Target, a DUF5666 domain-containing protein from Acidobacteriota: MKKFTGIMLLLALAAAIASAGDSEKSNSQTQTINGYLVDVACARENSTHPEPGFAAKHSKNCLQMAECAQTGYAILTDENKIIKLDKQSNETAKSVIASSDKKDNFKVTATGVLNGDTFSAQSLKLQ

Starting binder, an antibody Fv: VH: EVQLQQSGAELVKPGASVKLSCTASGFTSTNFYIHWVKQRPEQGLEWIGRISIANGITRYDPKFQGKATITADTSSNSAYLQVSSLTSEDTAVYYCARSRLGRLFLDYWGQGTSVTVSS VL: DIQMTQTTSSLSASLGDRVTISCRASQDINDYLNWYQQKPDGTVKLLIYYADYLRSGVPSRFSGSGSGTDYSLTISNLEQEDVATYFCQQSDTMDLTFGGGTKLEIK

Predicted starting complex, target first:
């Protein structure tokens, strides 16, 4: 039964590869994040003093206020996690905000890499 | 506890200036605006303008430009309203009020300061 | 400039009544409409923000509704402590504007 021995060896190799791949990819893997685009200052204030409607009603006008924009942007996830954008991704966020006709409800999908608490977006798009 | 404490009542003569104070406690000044609102006797509320205490950036209603000056002092967590060239139309209660950065609703108000302009 | 109009300047009602105070904007303000209560002693408090979000600590007998240019504050089961002047305010623009106020009295 020459084919039976080959199958057993392939199953063992597949299990080892799967385990090694999962542990090695945890910090460098491309991730997709969904949530609301918010500025960092307002998001942190909201985590301390929650405001119903904060994320959905965080308007284009608020996102573009100089005092807000200078703190950078973040994605507020459905799990209420604040994921800050890196410097380059903030420039992408400014462009996404400025080019939109939306008044509020800036839901986004971002694809990129999380480096500590800062996200490097390869893609940032309105939903 | 968030509080906005305003300075006491003022009785002033026409042509003078008055400077009102609003001292904040129970929150950091870096994430908030302080607004000033005027209410003449038996009348509604008029927005004068706002300041970010953290960086001193102001915005005024156009009809108060040149009439009102809003300043801040980060070290005392205070904002100030100066009203110049006083007339009887400046007789009012002046409120300070707070909004969060990125928000333009006034979640906490001071007790108000009465200014009476009389000859 | 966005003008905010409260056509009813004074309203009289009985304890336990349901009252509705109206506010109209000169243009669509996208639900950026806030309500304030000014007590007779001059104390001002925020009640409602974004048209229908009740501020924490405000009694549930207060509610907001409306969209576009037309908004309302409703007080169900009127109580003596509700004697006040009620102001609407738009925050759709960077320059805040208030309605003229509606004074509520209990007869």

Numbering runs sequentially along each chain, and binder residues are marked heavy or light. All structures and binding changes here are computed predictions, not experimental observations.

The site spans helices and loops. At the start, the heavy chain faces acidic target residues Glu45, Glu51 and Glu67, along with hydrophobic Phe54 and Met65. The light chain reaches target Pro52 and Gly53 and a polar patch including Lys57, Asn61, Lys103 and Asp104. Each variant is built on the best design so far, called the template, and compared with it.

## Variant 1

Do heavy p.Tyr33Arg and p.Gly102Phe improve binding?

Prediction: No, binding is far worse, and the template stays.

Heavy Tyr33 rests against target Met65 and hydrogen-bonds to Glu67, while heavy Gly102, in CDR-H3, grazes target Cys42, His58, Cys62, Met65 and Cys68. The variant cannot be placed reliably. A phenyl ring may not fit where glycine sits, though neither mutation is tested alone.

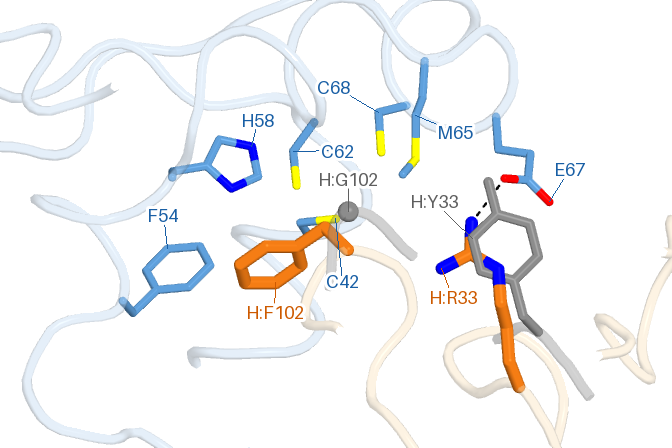
Heavy p.Tyr33Arg and p.Gly102Phe near target Cys42, Met65 and Glu67, with old side chains gray, new ones orange and target residues blue. Only one of the repeated predictions is pictured each time, with dashes for its possible hydrogen bonds; the text counts only contacts that most of the models share.

## Variant 2

Do heavy p.Phe105Asn and light p.Tyr50Ser help or hurt?

Prediction: They hurt badly and are dropped.

In the template, heavy Phe105 lies against target Glu51, and light Tyr50 against target Lys57. Aromatic rings can cover the carbon stems of charged side chains. Small polar replacements probably lose that cover, but there is no dependable complex to inspect.

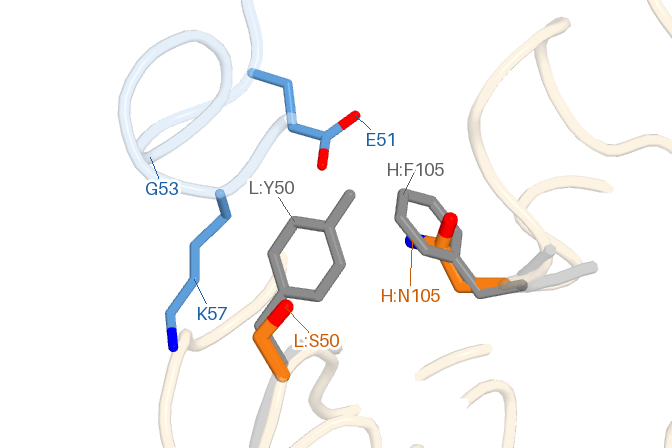
Heavy p.Phe105Asn and light p.Tyr50Ser with target Glu51, Gly53 and Lys57.

## Variant 3

With heavy p.Phe32Trp, p.Arg100Phe and p.Leu101Tyr, does the antibody bind more tightly or more loosely?

Prediction: More loosely than the template.

Heavy Arg100 forms a salt bridge with target Glu51 and a hydrogen bond to the His49 backbone. Phenylalanine can make neither, and leans on target Ala41, Cys42 and Glu45. Heavy Trp32 only skims target Glu45, where Phe32 packs, while heavy Tyr101 keeps leucine's contact with target Glu67. The lost polar bonds are a plausible cause, alongside lost packing at target Met65, Ser59 and Lys103.

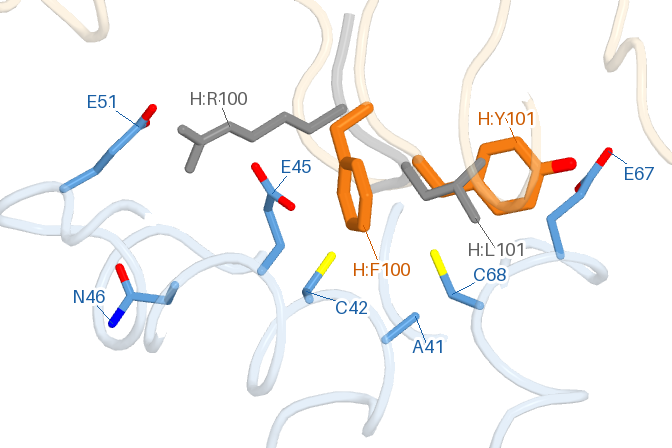
Heavy p.Arg100Phe and p.Leu101Tyr with target Glu45, Glu51 and Glu67.

## Variant 4

Imagine the template with heavy p.Gly102Leu plus light p.Tyr49Gly and p.Tyr50Gln. How does its affinity compare?

Prediction: Much lower.

The mutations remove the light-chain rings touching target Glu51 and Lys57, along with light Tyr49's hydrogen bond to the target Pro52 backbone. Leucine also adds bulk at the enclosed heavy position 102. Any of these could explain why no convincing arrangement emerges.

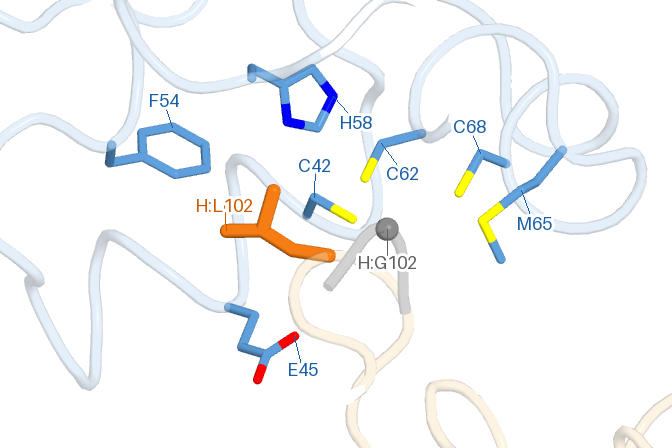
Heavy p.Gly102Leu among target Cys42, His58, Cys62 and Met65.

## Variant 5

How do light p.Tyr49Gln and p.Tyr50Phe rate as changes to binding?

Prediction: Very harmful, most likely.

Light Phe50 retains a ring that could meet target Lys57, whereas light Gln49 gives up the tyrosine spanning target Glu51 and Pro52. That framework change looks more drastic, but the variant's placement is uncertain, and the missing hydroxyl at light position 50 may also matter.

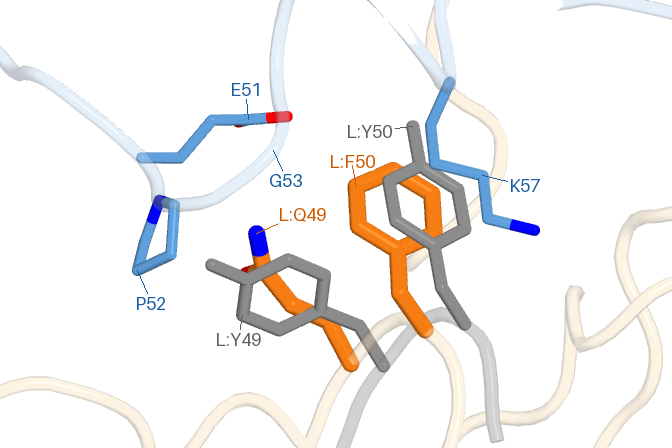
Light p.Tyr49Gln and p.Tyr50Phe beside target Glu51, Pro52 and Lys57.

## Variant 6

Does heavy p.Arg100His make the antibody bind better?

Prediction: No, it binds far worse.

This mutation alone leaves the antibody without a credible bound position. Histidine is shorter than arginine and mostly neutral, so it probably cannot both pair with target Glu51 and reach the His49 backbone.

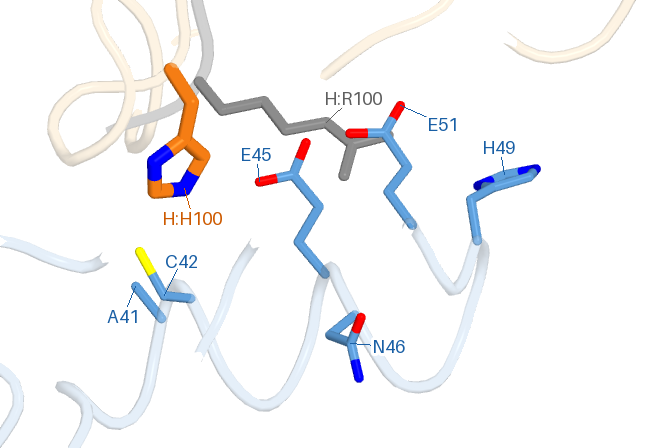
Heavy p.Arg100His with target Glu45, His49 and Glu51.

## Variant 7

Do heavy p.Tyr33Trp and p.Arg100Ala, with light p.Tyr50Asn, help or hurt?

Prediction: They hurt greatly, so the starting design remains the template.

Alanine removes heavy Arg100's charge beside target Glu51, tryptophan replaces the hydroxyl-bearing ring at target Glu67, and asparagine offers less surface to target Lys57. The new contacts cannot be trusted, but variant 6 suggests that losing the arginine could be enough.

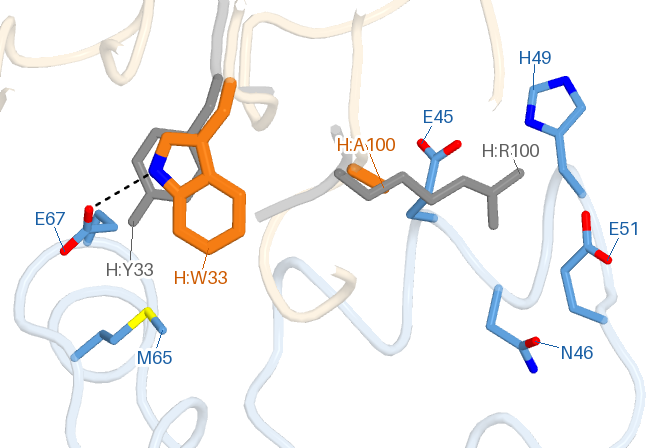
Heavy p.Tyr33Trp and p.Arg100Ala with target His49, Glu51 and Glu67.

## Variant 8

Does the heavy p.Phe105Tyr variant bind more tightly or more loosely?

Prediction: More tightly, and it becomes the template.

Phenylalanine simply touches target Glu51, whereas tyrosine hydrogen-bonds to it. Keeping the ring while giving the carboxylate a donor probably explains the gain. Elsewhere, heavy Arg100 adds a hydrogen bond to the target Glu45 backbone, and heavy Leu104 loses its packing against target Met65.

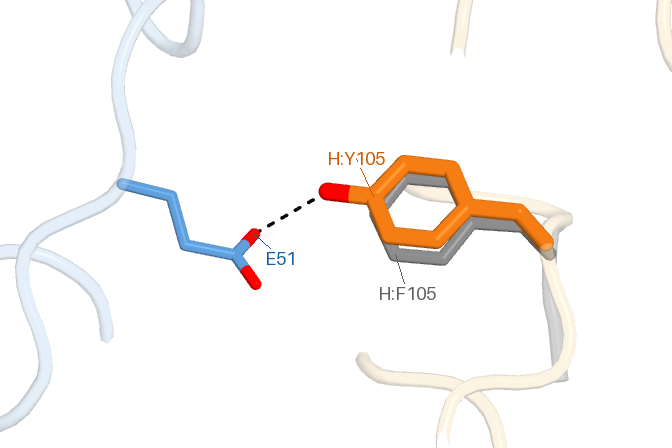
Heavy p.Phe105Tyr beside target Glu51.

## Variant 9

Suppose the only change is heavy p.Arg103Tyr. What happens to affinity?

Prediction: It falls far below the template's.

Heavy Arg103 contacts target Asn46 and Phe54 and forms a salt bridge with Glu51. Tyrosine keeps only the Phe54 contact. Target Glu51 also loses its hydrogen bond from heavy Tyr105, though it gains one from light Tyr49. A neutral donor seems a poor substitute for positive charge here.

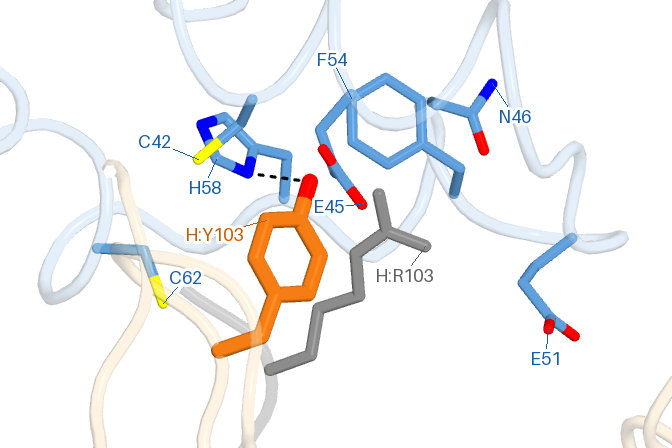
Heavy p.Arg103Tyr with target Asn46, Glu51 and Phe54.

## Variant 10

How would you rate heavy p.Phe32Thr?

Prediction: Neutral, most likely, and it is not kept.

The CDR-H1 phenylalanine rests on target Glu45, while threonine finds no lasting partner. Other heavy-chain contacts with target Glu45 and Glu67 also slip, suggesting that these contacts and the ring contribute little.

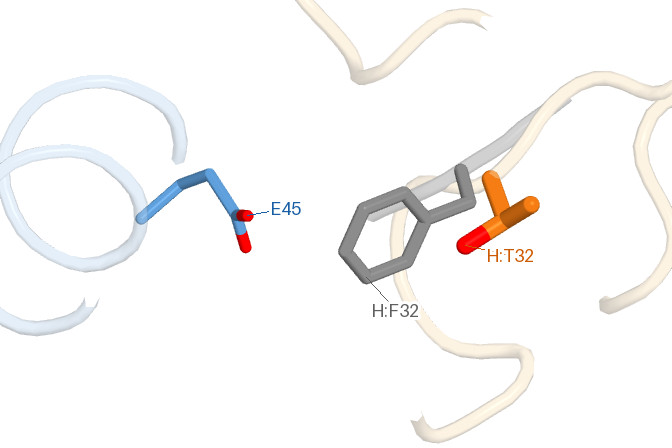
Heavy p.Phe32Thr beside target Glu45.

## Variant 11

Does combining heavy p.Tyr33Thr with light p.Tyr32Phe and p.Met94Leu improve binding?

Prediction: Yes, binding goes up, and all three join the template.

Heavy Thr33 gives up tyrosine's contacts with target Met65 and Glu67, and CDR-H2 engages that glutamate instead: heavy Arg50 forms a salt bridge, Ser52 packs against it and Asn55 bonds to its backbone. The smaller residue may make room for them.

Light Phe32 loses hydrogen bonds to target Asp104 and the Lys57 backbone but keeps its packing. Light Leu94 holds target Met65 while releasing Asn61. No single mutation can take the credit.

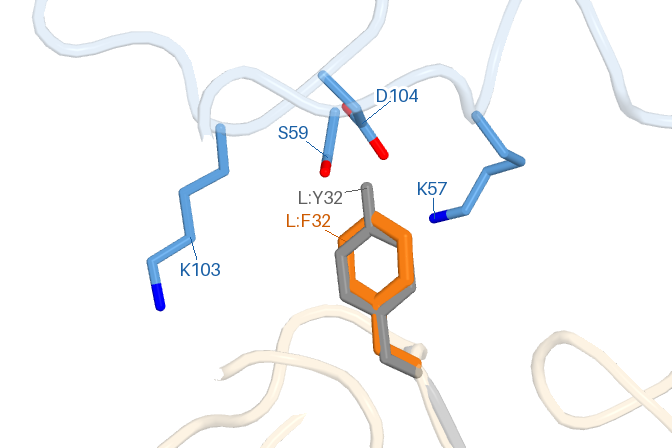
Light p.Tyr32Phe with target Lys57, Ser59 and Asp104.

## Variant 12

Does heavy p.Asn31Ile, together with light p.Phe32Leu and p.Tyr53Phe, help or hurt?

Prediction: It hurts, and the template stands.

Heavy Ile31 still meets target Glu45, and light Phe53 still covers target Pro52 and Gly53. Light Leu32, however, only brushes target Lys57 and Ser59 and no longer reaches Asp104. Losing the broad ring may outweigh a new backbone hydrogen bond from light Asp28 to target Lys103.

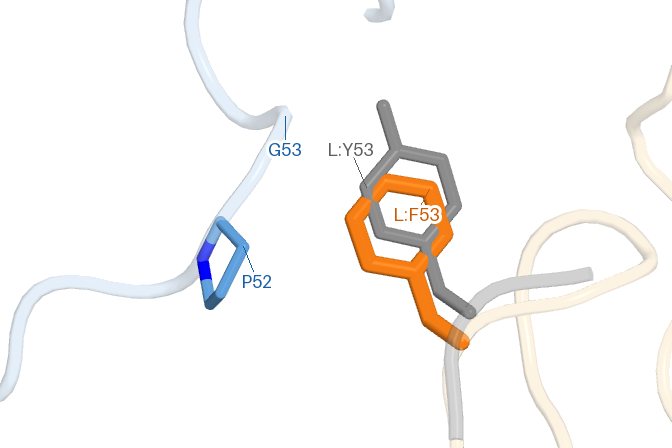
Light p.Tyr53Phe beside target Pro52 and Gly53.

## Variant 13

Is binding tighter or looser with light p.Asp28Tyr and p.Tyr53Phe?

Prediction: Much looser, unfortunately.

Light position 28 has only glancing contact with target Lys103 either way, and light Phe53 keeps target Pro52 but loses Gly53. Further off, heavy Arg100 loses its salt bridge to target Glu51 and its bonds to the Glu45 and His49 backbones, bonding to the His49 side chain instead. That shift may matter, but the local contacts do not explain so large a drop.

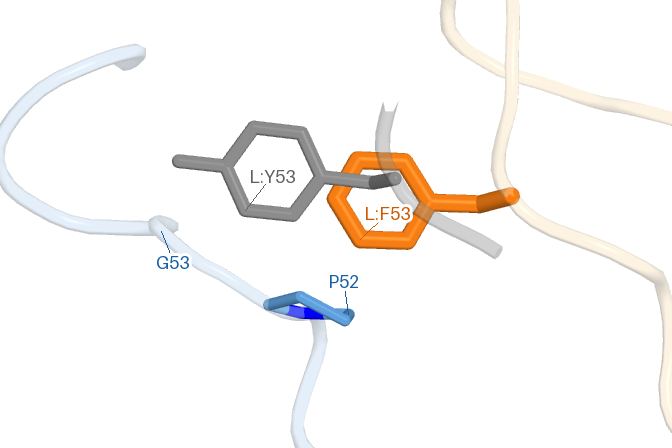
Light p.Tyr53Phe with target Pro52 and Gly53.

## Variant 14

Picture the template with heavy p.Asn55Thr and p.Arg103Asn. How does its affinity compare?

Prediction: Far lower, so the pair is dropped.

In this template, heavy Arg103 pairs with target Glu45 and Glu51, hydrogen-bonds to Asn46 and lies against Phe54. Short, neutral asparagine scarcely reaches the target. Heavy Thr55 trades a bond to the target Glu67 backbone for contact with Gln70. Given variant 9, the missing arginine is the likelier cause.

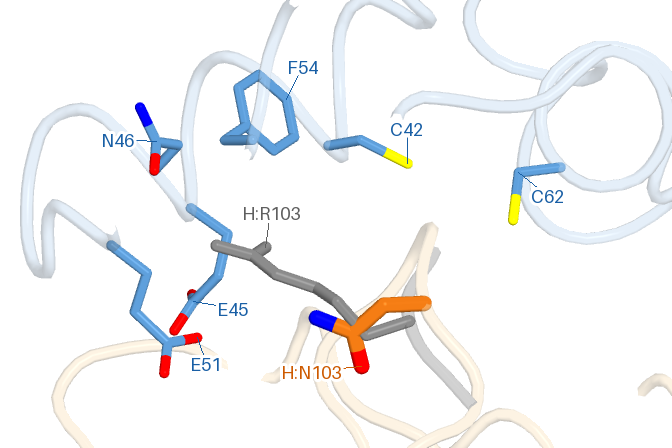
Heavy p.Arg103Asn with target Glu45, Asn46, Glu51 and Phe54.

## Variant 15

How do heavy p.Asn55Thr and p.Leu106Phe rate?

Prediction: Beneficial, most likely, and both enter the template.

Heavy Thr55 again loses the bond to the target Glu67 backbone, and neither leucine nor phenylalanine at heavy position 106 steadily touches the target. The gain may be indirect: heavy Tyr105 and light Tyr49 now press against target Glu51, while heavy Asp107 no longer holds a repelling negative charge near it. Which mutation drives this is unresolved.

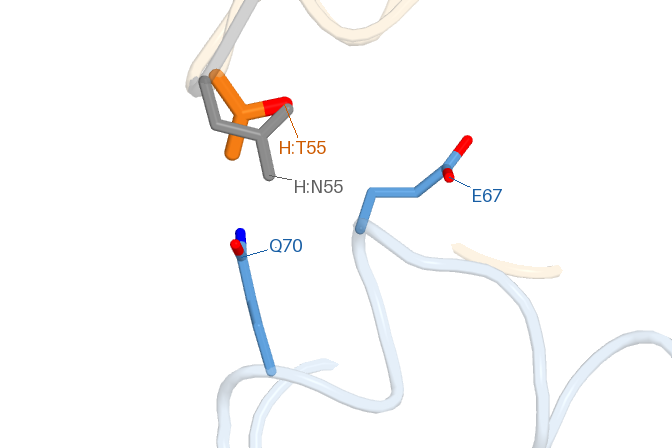
Heavy p.Asn55Thr beside target Glu67 and Gln70.

## Variant 16

Does heavy p.Arg103Ile, with light p.Asp31Gln and p.Asp92Trp, improve binding?

Prediction: No, binding is far worse.

Heavy Ile103 keeps contact with target Phe54 but forfeits arginine's bonds to Glu45, Asn46 and Glu51, and heavy Tyr105 also lets go of target Glu51. Light Trp92 retains its backbone bond to target Asn61 but replaces the Lys103 salt bridge with packing. Light position 31 stays marginal beside target Lys57. Lost charge pairing on both chains is a reasonable explanation.

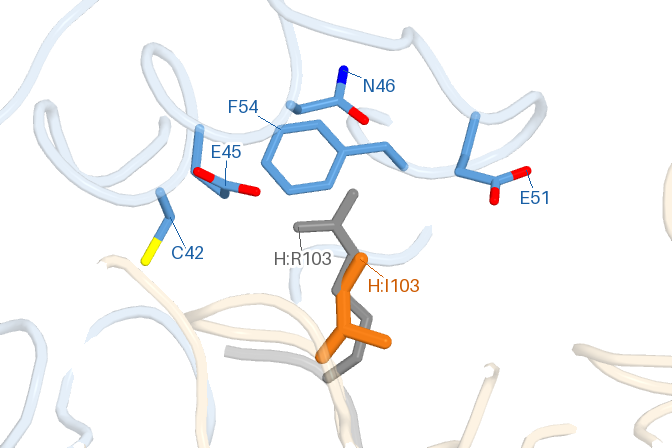
Heavy p.Arg103Ile with target Glu45, Asn46, Glu51 and Phe54.

## What the target wants

The best design overall is variant 15: VH: EVQLQQSGAELVKPGASVKLSCTASGFTSTNFTIHWVKQRPEQGLEWIGRISIATGITRYDPKFQGKATITADTSSNSAYLQVSSLTSEDTAVYYCARSRLGRLYFDYWGQGTSVTVSS VL: DIQMTQTTSSLSASLGDRVTISCRASQDINDFLNWYQQKPDGTVKLLIYYADYLRSGVPSRFSGSGSGTDYSLTISNLEQEDVATYFCQQSDTLDLTFGGGTKLEIK

It carries heavy p.Tyr33Thr, p.Asn55Thr, p.Phe105Tyr and p.Leu106Phe, plus light p.Tyr32Phe and p.Met94Leu. It is predicted to bind far better than the starting design, with a confidently modelled interface.

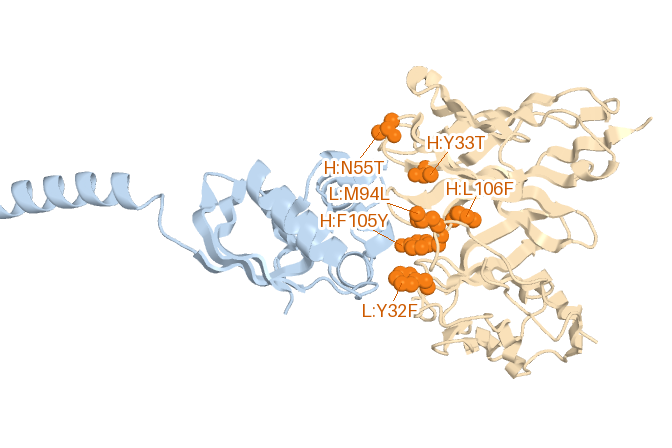
The final complex, with the target pale blue, the binder pale orange and side chains that differ from the start as orange spheres.

Above all, the predictions favor long, positive side chains in CDR-H3 facing target Glu45 and Glu51. Heavy Arg100 and Arg103 fill that role, and heavy Tyr105 adds a hydrogen-bond donor. Around them, heavy Leu101 covers target Ala41 and Cys42, while heavy Leu104 and light Leu94 give target Met65 hydrophobic partners. A small residue at heavy position 33 appears to let heavy Arg50 pair with target Glu67.

On the light chain, the predictions favor an aromatic ring at position 32 and tyrosines at 49, 50 and 53, lying along the target from Glu51 to Ser59, with light Asp92 opposite target Lys103. These preferences are less certain because they come from combined mutations.

The changes to avoid are replacing either CDR-H3 arginine and, more tentatively, adding bulk at heavy Gly102, shrinking the light-chain rings or bringing negative charge close to target Glu51.